Researcher: What is the target, and where does the binder sit?

Modeller: It is a haloacid dehalogenase from the Patescibacteria group. The site combines a largely hydrophobic helical surface with neighbouring loops rich in charged residues.

Researcher: The target sequence is: MTYFLDFDRTLFDTSAFLAYILERDNLGGLLSLSEVEMATELNSLTAKGLLVFAPGELDRFMYADANDFLRKNHDNSAIVTAGNVELQKAKLESVFHDDPSFPIFYNGDERKGTFIARMLTSYQEPLIFIDDKISELDSVALHCPQVQLYEMRRDGKAGAGTHTVIHSFNELS

The starting design, a 78-residue minibinder, is: SSKSTLKAVQFYLILVVAAMPADATDAEFDAKFDEVMKLYRENGGDPSNEKEIKKFFEYLKNLAKNGNQDKIDKMLGL

Backbone model:
């Protein structure tokens, strides 16, 4: 059994994290940025070395059930996280600063379905993918039909009915 | 220092909305918007942009409240 796990809003409380850095770094200063700096500004700050995290600084933004799950499943889990690689590395290296026993994959702008499809044969079945993003669940459904899918909804709301919904890792049996 | 631009405040709004709790009320969103507009004005923001800024905020709030959080996160590179 192998779990492929999303990070943001699945393992990690991204809203609480963003609220924290808004205050820690007084990001109201972004209102003074010129128009030429209007690309993905968090990524720009990370690339300039202005948005950095100490080891362990971001641990408190991990969901408690996610920590419990990774402790129990450290040998059969992998993290697959999309988005800007430098920013995601900074976040995950702060949380997993003590050399985690599970691999972390940074898929960048590639859809997770195509990314995961290239490595499925290296992992033990049954294969399970958990993500909050419908577009990634649809991508994995299309390219990896053997993978069982769960939509993580940390807002506690029902999904659109396309995918099996969980609200925490405690709902996995 | 530079005056706040429309693009700068729009990016900041994306960040602020993405940081809102999943169960945030309309009142909590609107209070946060008022805080952002105060900062925009304090940083020399052009008043002629304020209608467009509010329109963009209402769009983001609608995305957040109707299950489209992934679209907001994608604007941030997440």
């Amino acid at each position: 059994m192998t779990y492929f796990l999303d990070f943001d809003r699945t393992l990690f409380d991204t809203s609480a994290f963003l609220a924290y850095i808004l205050e820690r770094d007084n990001l109201g200063g972004l209102l003074s940025l010129s128009e030429v700096e209007m690309a993905t500004e968090l990524n720009s700050l990370t690339a300039k070395g202005l948005l950095v995290f100490a080891p362990g600084e971001l641990d408190r933004f991990m969901y408690a059930d996610a920590n419990d799950f990774l402790r129990k499943n450290h040998d059969n889990s992998a993290i697959v996280t999309a988005g800007n690689v430098e920013l995601q590395k900074a976040k995950l290296e702060s949380v997993f600063h003590d050399d985690p026993s599970f691999p972390i994959f940074y898929n960048g702008d590639e859809r997770k379905g195509t990314f995961i499809a290239r490595m499925l044969t290296s992992y033990q079945e049954p294969l399970i993918f958990i993500d909050d993003k419908i577009s990634e669940l649809d991508s994995v459904a299309l390219h990896c039909p053997q993978v069982q899918l769960y939509e993580m909804r940390r807002d506690g709301k029902a999904g659109a009915g396309t995918h099996t919904v969980i609200h925490s890792f405690n709902e996995l049996s | 220092s530079s005056k706040s631009t429309l693009k700068a405040v729009q990016f900041y709004l994306i960040l602020v909305v993405a940081a809102m709790p999943a169960d945030a009320t309309d009142a909590e969103f609107d209070a946060k918007f008022d805080e952002v507009m105060k900062l925009y004005r304090e940083n020399g923001g052009d008043p002629s942009n304020e209608k467009e800024i509010k329109k963009f905020f209402e769009y983001l709030k609608n995305l957040a409240k109707n299950g489209n959080q992934d679209k907001i996160d994608k604007m941030l590179g997440l």

Modeller: All structures and outcomes here are computed from modelled complexes, and none is measured. Each mutation is in the binder, and each variant is compared with the working design, the best so far.

Researcher: Were the binder to carry Leu78 to Ala, how would it fare? That terminal leucine only brushes target residues such as Leu87 and Lys91.

Modeller: Likely far worse than the starting design, which we keep. The variant finds no reliable placement. The leucine may provide useful hydrophobic cover, though its faint contacts hardly explain so large a loss.

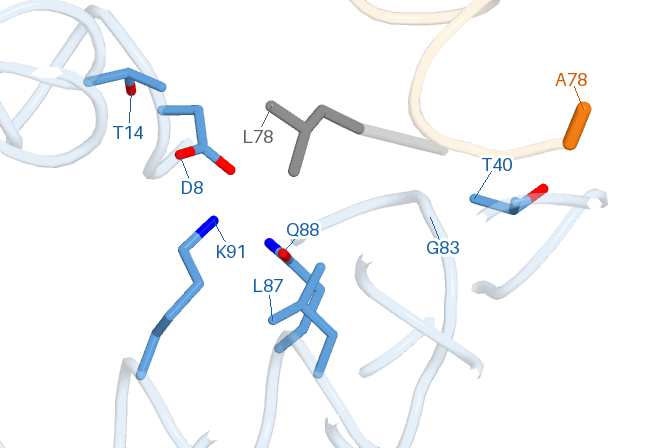
Leu78 to Ala, overlaid on the earlier pose near target Leu87 and Lys91, with the old side chain gray, the new one orange and target residues blue. Only one of the repeated predictions is pictured each time, with dashes for its possible hydrogen bonds; the discussion ignores those that don't recur across predictions.

Researcher: Does Leu15 to Val improve or worsen binding? In the first helix, Leu15 rests against the target's Leu22 and Leu42.

Modeller: It improves predicted binding, and this becomes the working design. Val15 keeps target Leu22 and trades Leu42 for Leu27. Binder Lys74 also stops lying near the like-charged target Arg111. A shorter hydrophobic side chain may let the helix settle more comfortably.

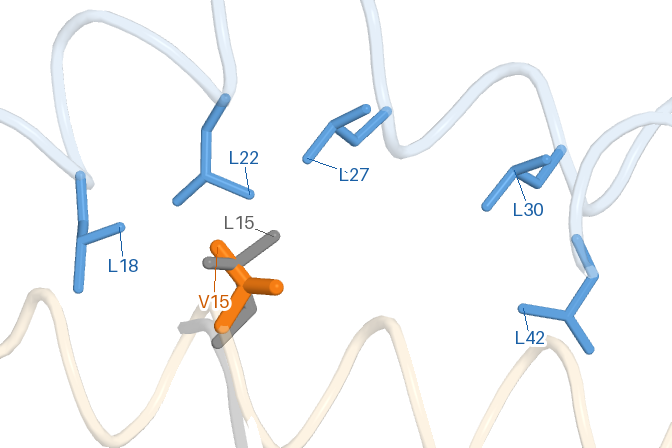
Leu15 to Val among target Leu22, Leu27 and Leu42.

Researcher: Is Ser1 to Tyr predicted to be an improvement? This first residue hydrogen-bonds through its backbone to target Glu35.

Modeller: No, a step backward, so Ser1 stays. Tyr1 makes no lasting contact with the target. The bulky ring may shift the chain's end, giving up the hydrogen bond for nothing in return.

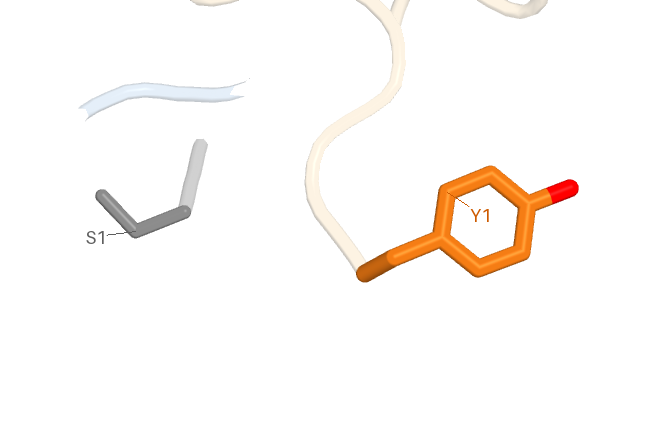
Ser1 to Tyr, with the old binder overlaid on the new pose and no target residue near enough to draw.

Researcher: Would Tyr12 to Leu outcompete the working design? The tyrosine, in the first helix, lies against target Leu22, Leu27 and Gly28.

Modeller: Yes, plausibly it would, and it is carried forward. Leu12 keeps target Leu27 and Gly28, although its Leu22 contact goes, as does binder Leu39's contact with target Leu31. A compact, wholly nonpolar side chain probably fits this patch better than a ring bearing a hydroxyl.

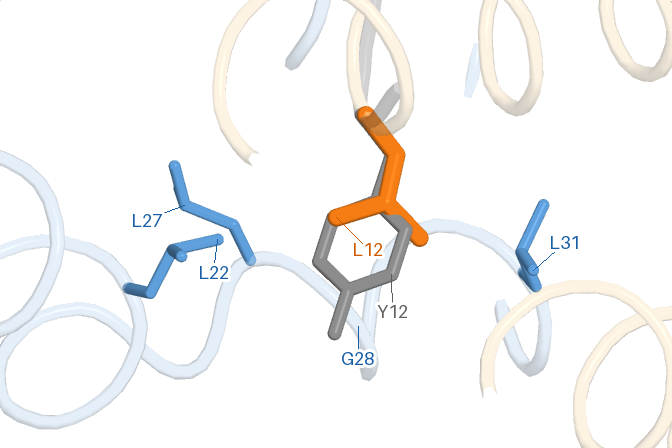
Tyr12 to Leu beside target Leu22, Leu27, Gly28 and Leu31.

Researcher: Is Asp73 to Leu with Leu76 to Tyr likely to gain or lose affinity? In the fourth helix, Asp73 forms a salt bridge with target Arg9, and Leu76 touches target Leu18.

Modeller: Likely to lose a great deal, so neither is kept. No dependable complex emerges. Leucine cannot pair with arginine's charge, and tyrosine may crowd the neighbouring contact, but the two effects cannot be separated.

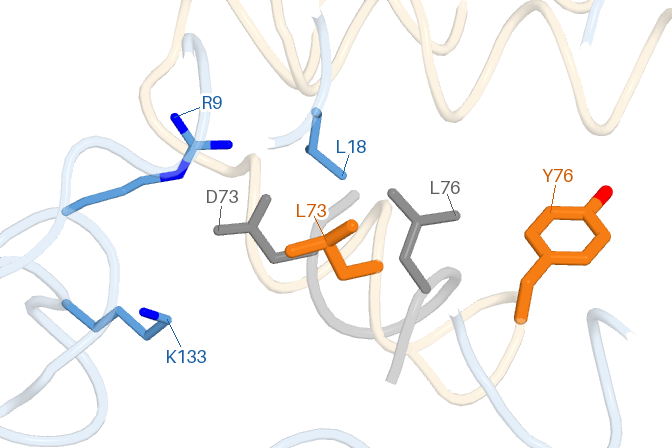
Asp73 to Leu and Leu76 to Tyr, overlaid on the earlier pose near target Arg9, Leu18 and Lys133.

Researcher: What happens to binding with Ser4 to Phe and Tyr40 to Pro? Ser4 grazes target Glu35, Met38, Ala39 and Leu42, while Tyr40, in the second helix, just reaches target Leu31.

Modeller: Predicted binding falls sharply, and both are dropped. The binder has no convincing position on the target. Proline lacks the backbone hydrogen a helix needs, and phenylalanine may be too large, so either could be responsible.

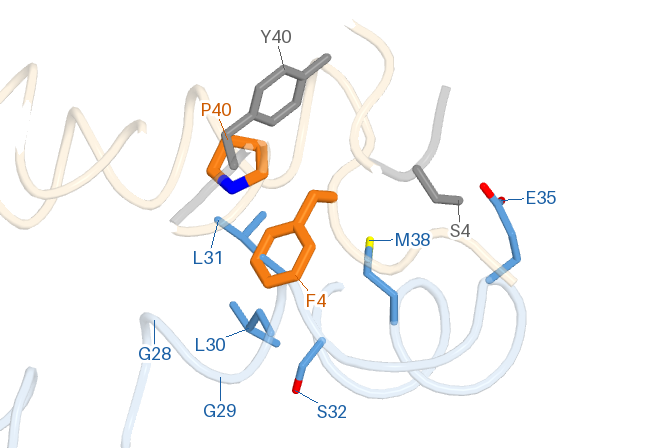
Ser4 to Phe and Tyr40 to Pro, overlaid on the earlier pose near target Leu31, Glu35 and Met38.

Researcher: How would Asp73 to Trp with Leu78 to Phe fare? Asp73 pairs with target Arg9, and Leu78 now leans on target Leu87 and Lys91.

Modeller: Likely far worse, leaving the working design unchanged. Trp73 meets target Thr14 and Leu18, and Phe78 meets Leu18 and Leu87. However, the salt bridge disappears, and binder Leu76 loses target Leu18. The rings seem a poor trade for those interactions, though neither is tested alone.

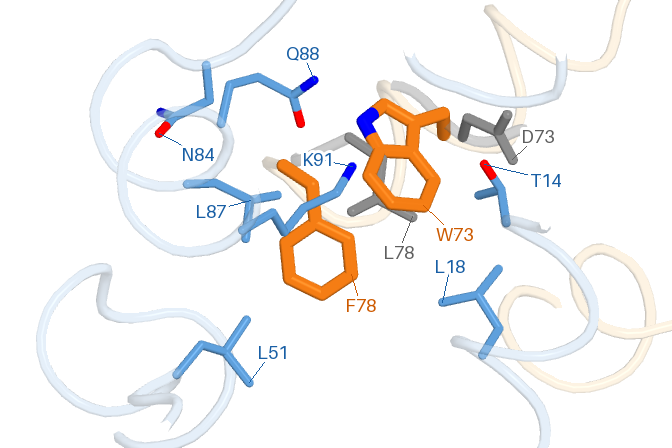
Asp73 to Trp and Leu78 to Phe near target Thr14, Leu18 and Leu87, with the old binder overlaid on the new pose.

Researcher: Does Ala18 to Val with Leu39 to Tyr help or hurt? Ala18's backbone hydrogen-bonds to target Arg9 and Ser15, while Leu39 skims target Gly28 and Leu31.

Modeller: It hurts badly in the prediction, and we keep neither. No trustworthy pose results. A branched side chain could push the backbone away from its partners, but the tyrosine might also contribute.

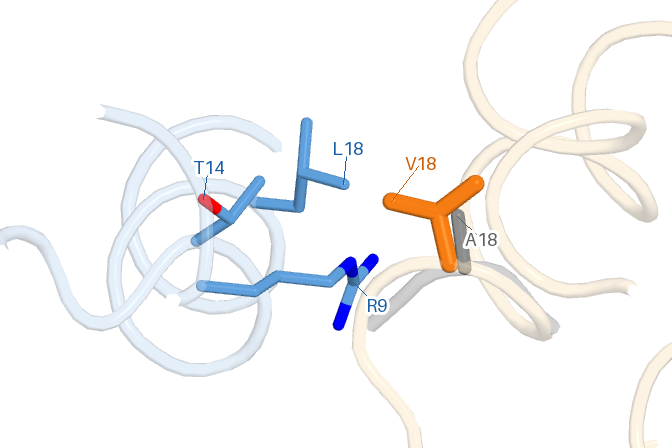
Ala18 to Val, overlaid on the earlier pose near target Arg9, Thr14 and Leu18.

Researcher: Is Ala18 to Trp, on its own, predicted to be an improvement? The alanine makes those same backbone bonds near the end of the first helix.

Modeller: No, a large step backward, so Ala18 stays. The variant has no clear binding position. Backbone hydrogen bonds need a close approach, which probably leaves little room for a side chain here.

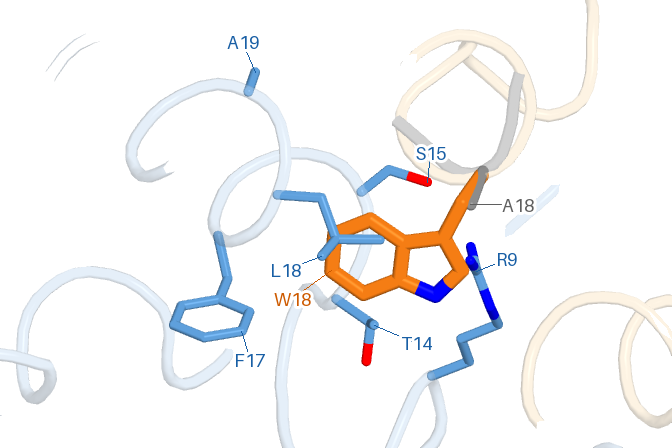
Ala18 to Trp, overlaid on the earlier pose near target Arg9, Ser15 and Leu18.

Researcher: Would Ala8 to Ile together with Ala18 to Trp outcompete the working design? Ala8 nestles against target Met38 and Leu42, and Ala18 bonds to target Arg9 and Ser15.

Modeller: No, plausibly it would lose heavily, and it is set aside. Again the placement is uncertain. Trp18 does this by itself, so we learn only that Ile8 does not rescue it.

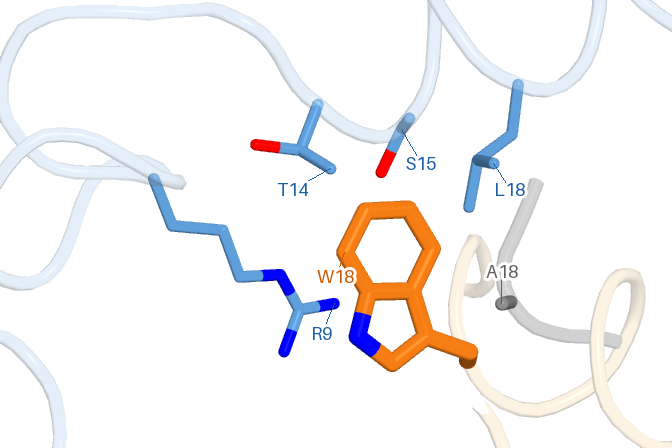
Ala18 to Trp beside target Arg9, Thr14, Ser15 and Leu18.

Researcher: Is Thr5 to Ile with Ala22 to Asp likely to gain or lose affinity? Thr5 lightly touches target Leu31 and Met38, and Ala22, in a loop, contacts target Asp155.

Modeller: Likely to gain, and both enter the working design. Ile5 sits against target Met38, and binder Ser4 gains a hydrogen bond to target Glu35. Replacing a hydroxyl with hydrocarbon should suit methionine. Asp22 still touches target Asp155, a like-charge pairing that explains no gain. Neither mutation can take sole credit.

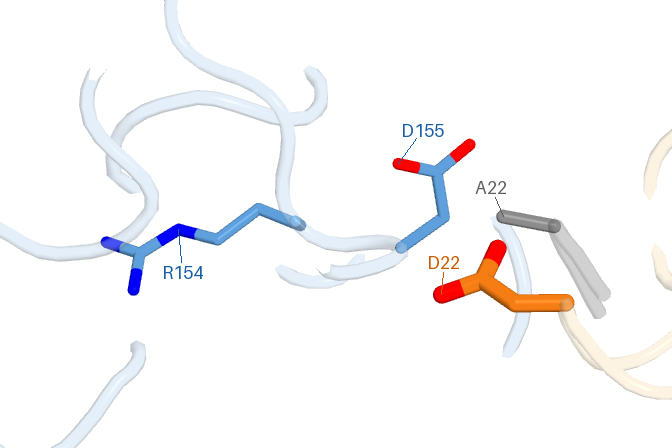
Ala22 to Asp beside target Arg154 and Asp155.

Researcher: What happens to binding with Ala19 to His? This alanine closes the first helix, against the target's Leu18 and Ala19.

Modeller: Predicted binding drops steeply, so the alanine stays. The complex has no well-defined arrangement. A polar ring probably cannot fit where a methyl group meets this nonpolar surface.

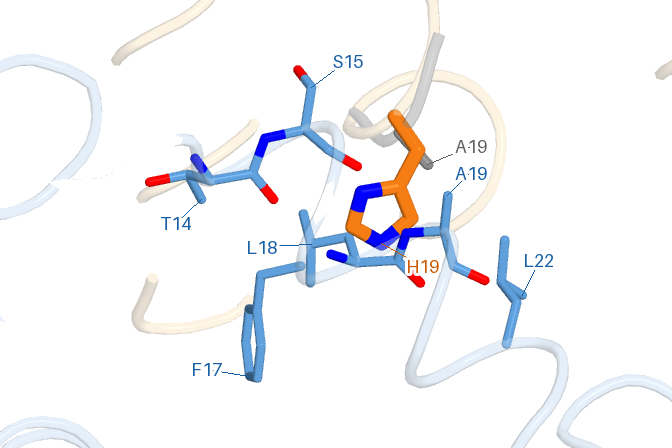
Ala19 to His, overlaid on the earlier pose near target Leu18, Ala19 and Leu22.

Researcher: How would the binder fare with Val15 to Asn? The valine lies against target Leu22 and Leu27.

Modeller: Likely far worse, and Val15 is retained. Asn15 touches the same leucines, so the difference is probably chemical: its amide gives up water without finding hydrogen-bond partners. With the earlier leucine comparison, this suggests the position prefers something both compact and hydrophobic.

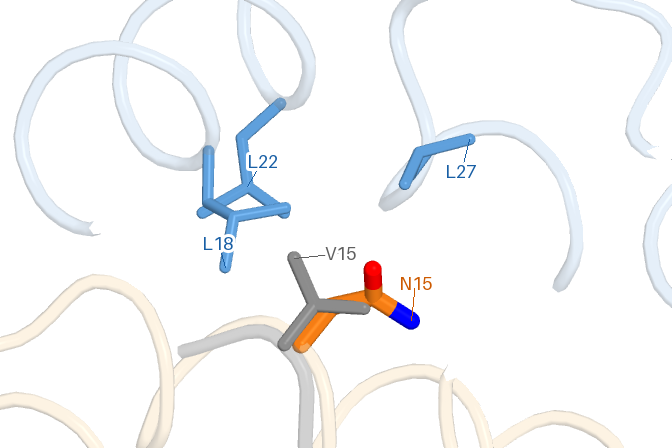
Val15 to Asn beside target Leu18, Leu22 and Leu27.

Researcher: Does Phe11 to Leu improve or worsen binding? Midway along the first helix, the ring covers target Leu42, Leu45 and Thr46.

Modeller: It worsens predicted binding, so Phe11 remains. Leu11 only grazes target Leu42 and Leu45 and loses Thr46. This patch appears to need the ring's reach and breadth.

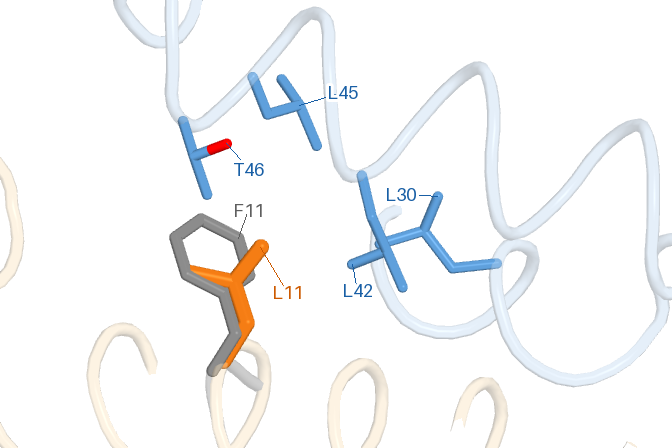
Phe11 to Leu near target Leu42, Leu45 and Thr46.

Researcher: Is Ala8 to Trp with Ala19 to Leu predicted to be an improvement? Ala8 now contacts target Leu30 and Met38, and binder Ala19 contacts target Leu18 and Ala19.

Modeller: No, a major step backward, and neither is kept. The binder finds no credible seat. Both mutations add bulk at close contacts, so crowding is plausible, though the responsible position is unclear.

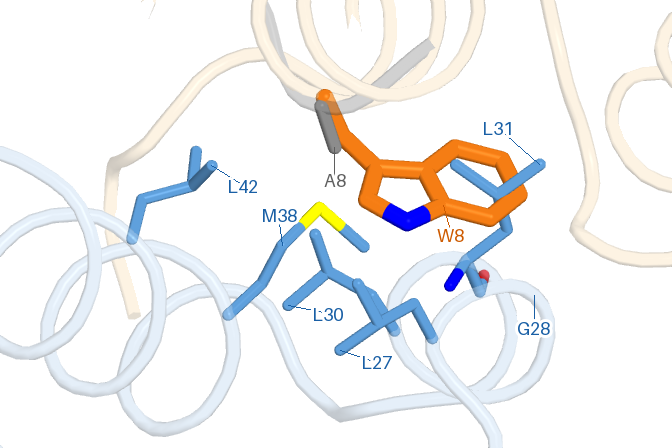
Ala8 to Trp, overlaid on the earlier pose near target Leu30, Met38 and Leu42.

Researcher: Which design is best overall?

Modeller: The one carrying Thr5 to Ile, Tyr12 to Leu, Leu15 to Val and Ala22 to Asp. It is predicted to bind far better than the start, with a confidently modelled interface.

Its sequence is: SSKSILKAVQFLLIVVVAAMPDDATDAEFDAKFDEVMKLYRENGGDPSNEKEIKKFFEYLKNLAKNGNQDKIDKMLGL

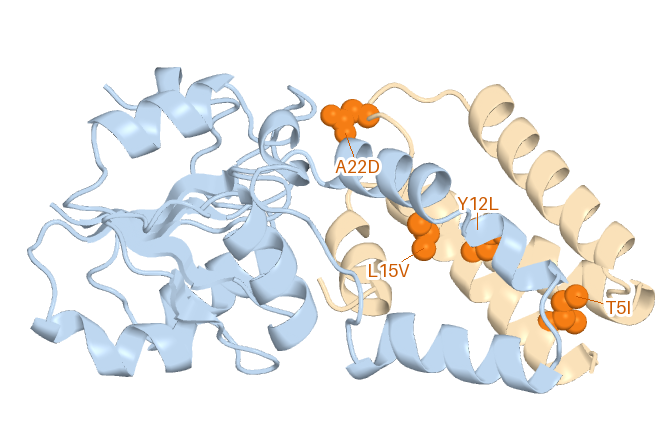
The whole final complex, with the target pale blue, the binder pale orange and side chains that differ from the start as orange spheres.

Researcher: What does this target want from a binder?

Modeller: The predictions favor a first helix with a carefully sized hydrophobic face. Binder Phe11 supplies a broad ring for target Leu42, Leu45 and Thr46, while the smaller Leu12 and Val15 suit the patch around target Leu27. Binder Ile5 meets target Met38, though its benefit is seen only together with Asp22.

They favor small residues where the chains approach closely: binder Ser1 near target Glu35, Ala18 with its backbone bonds to target Arg9 and Ser15, and Ala19 against target Leu18. At the binder's other end, they favor keeping Leu78 near target Lys91. Binder Ala8, Leu76 and Asp73, with its salt bridge to target Arg9, also look worth preserving, although they change only in pairs of mutations.

The predictions argue against a polar side chain at binder position 15, bulk at 1, 18 or 19, and trimming 11 or 78.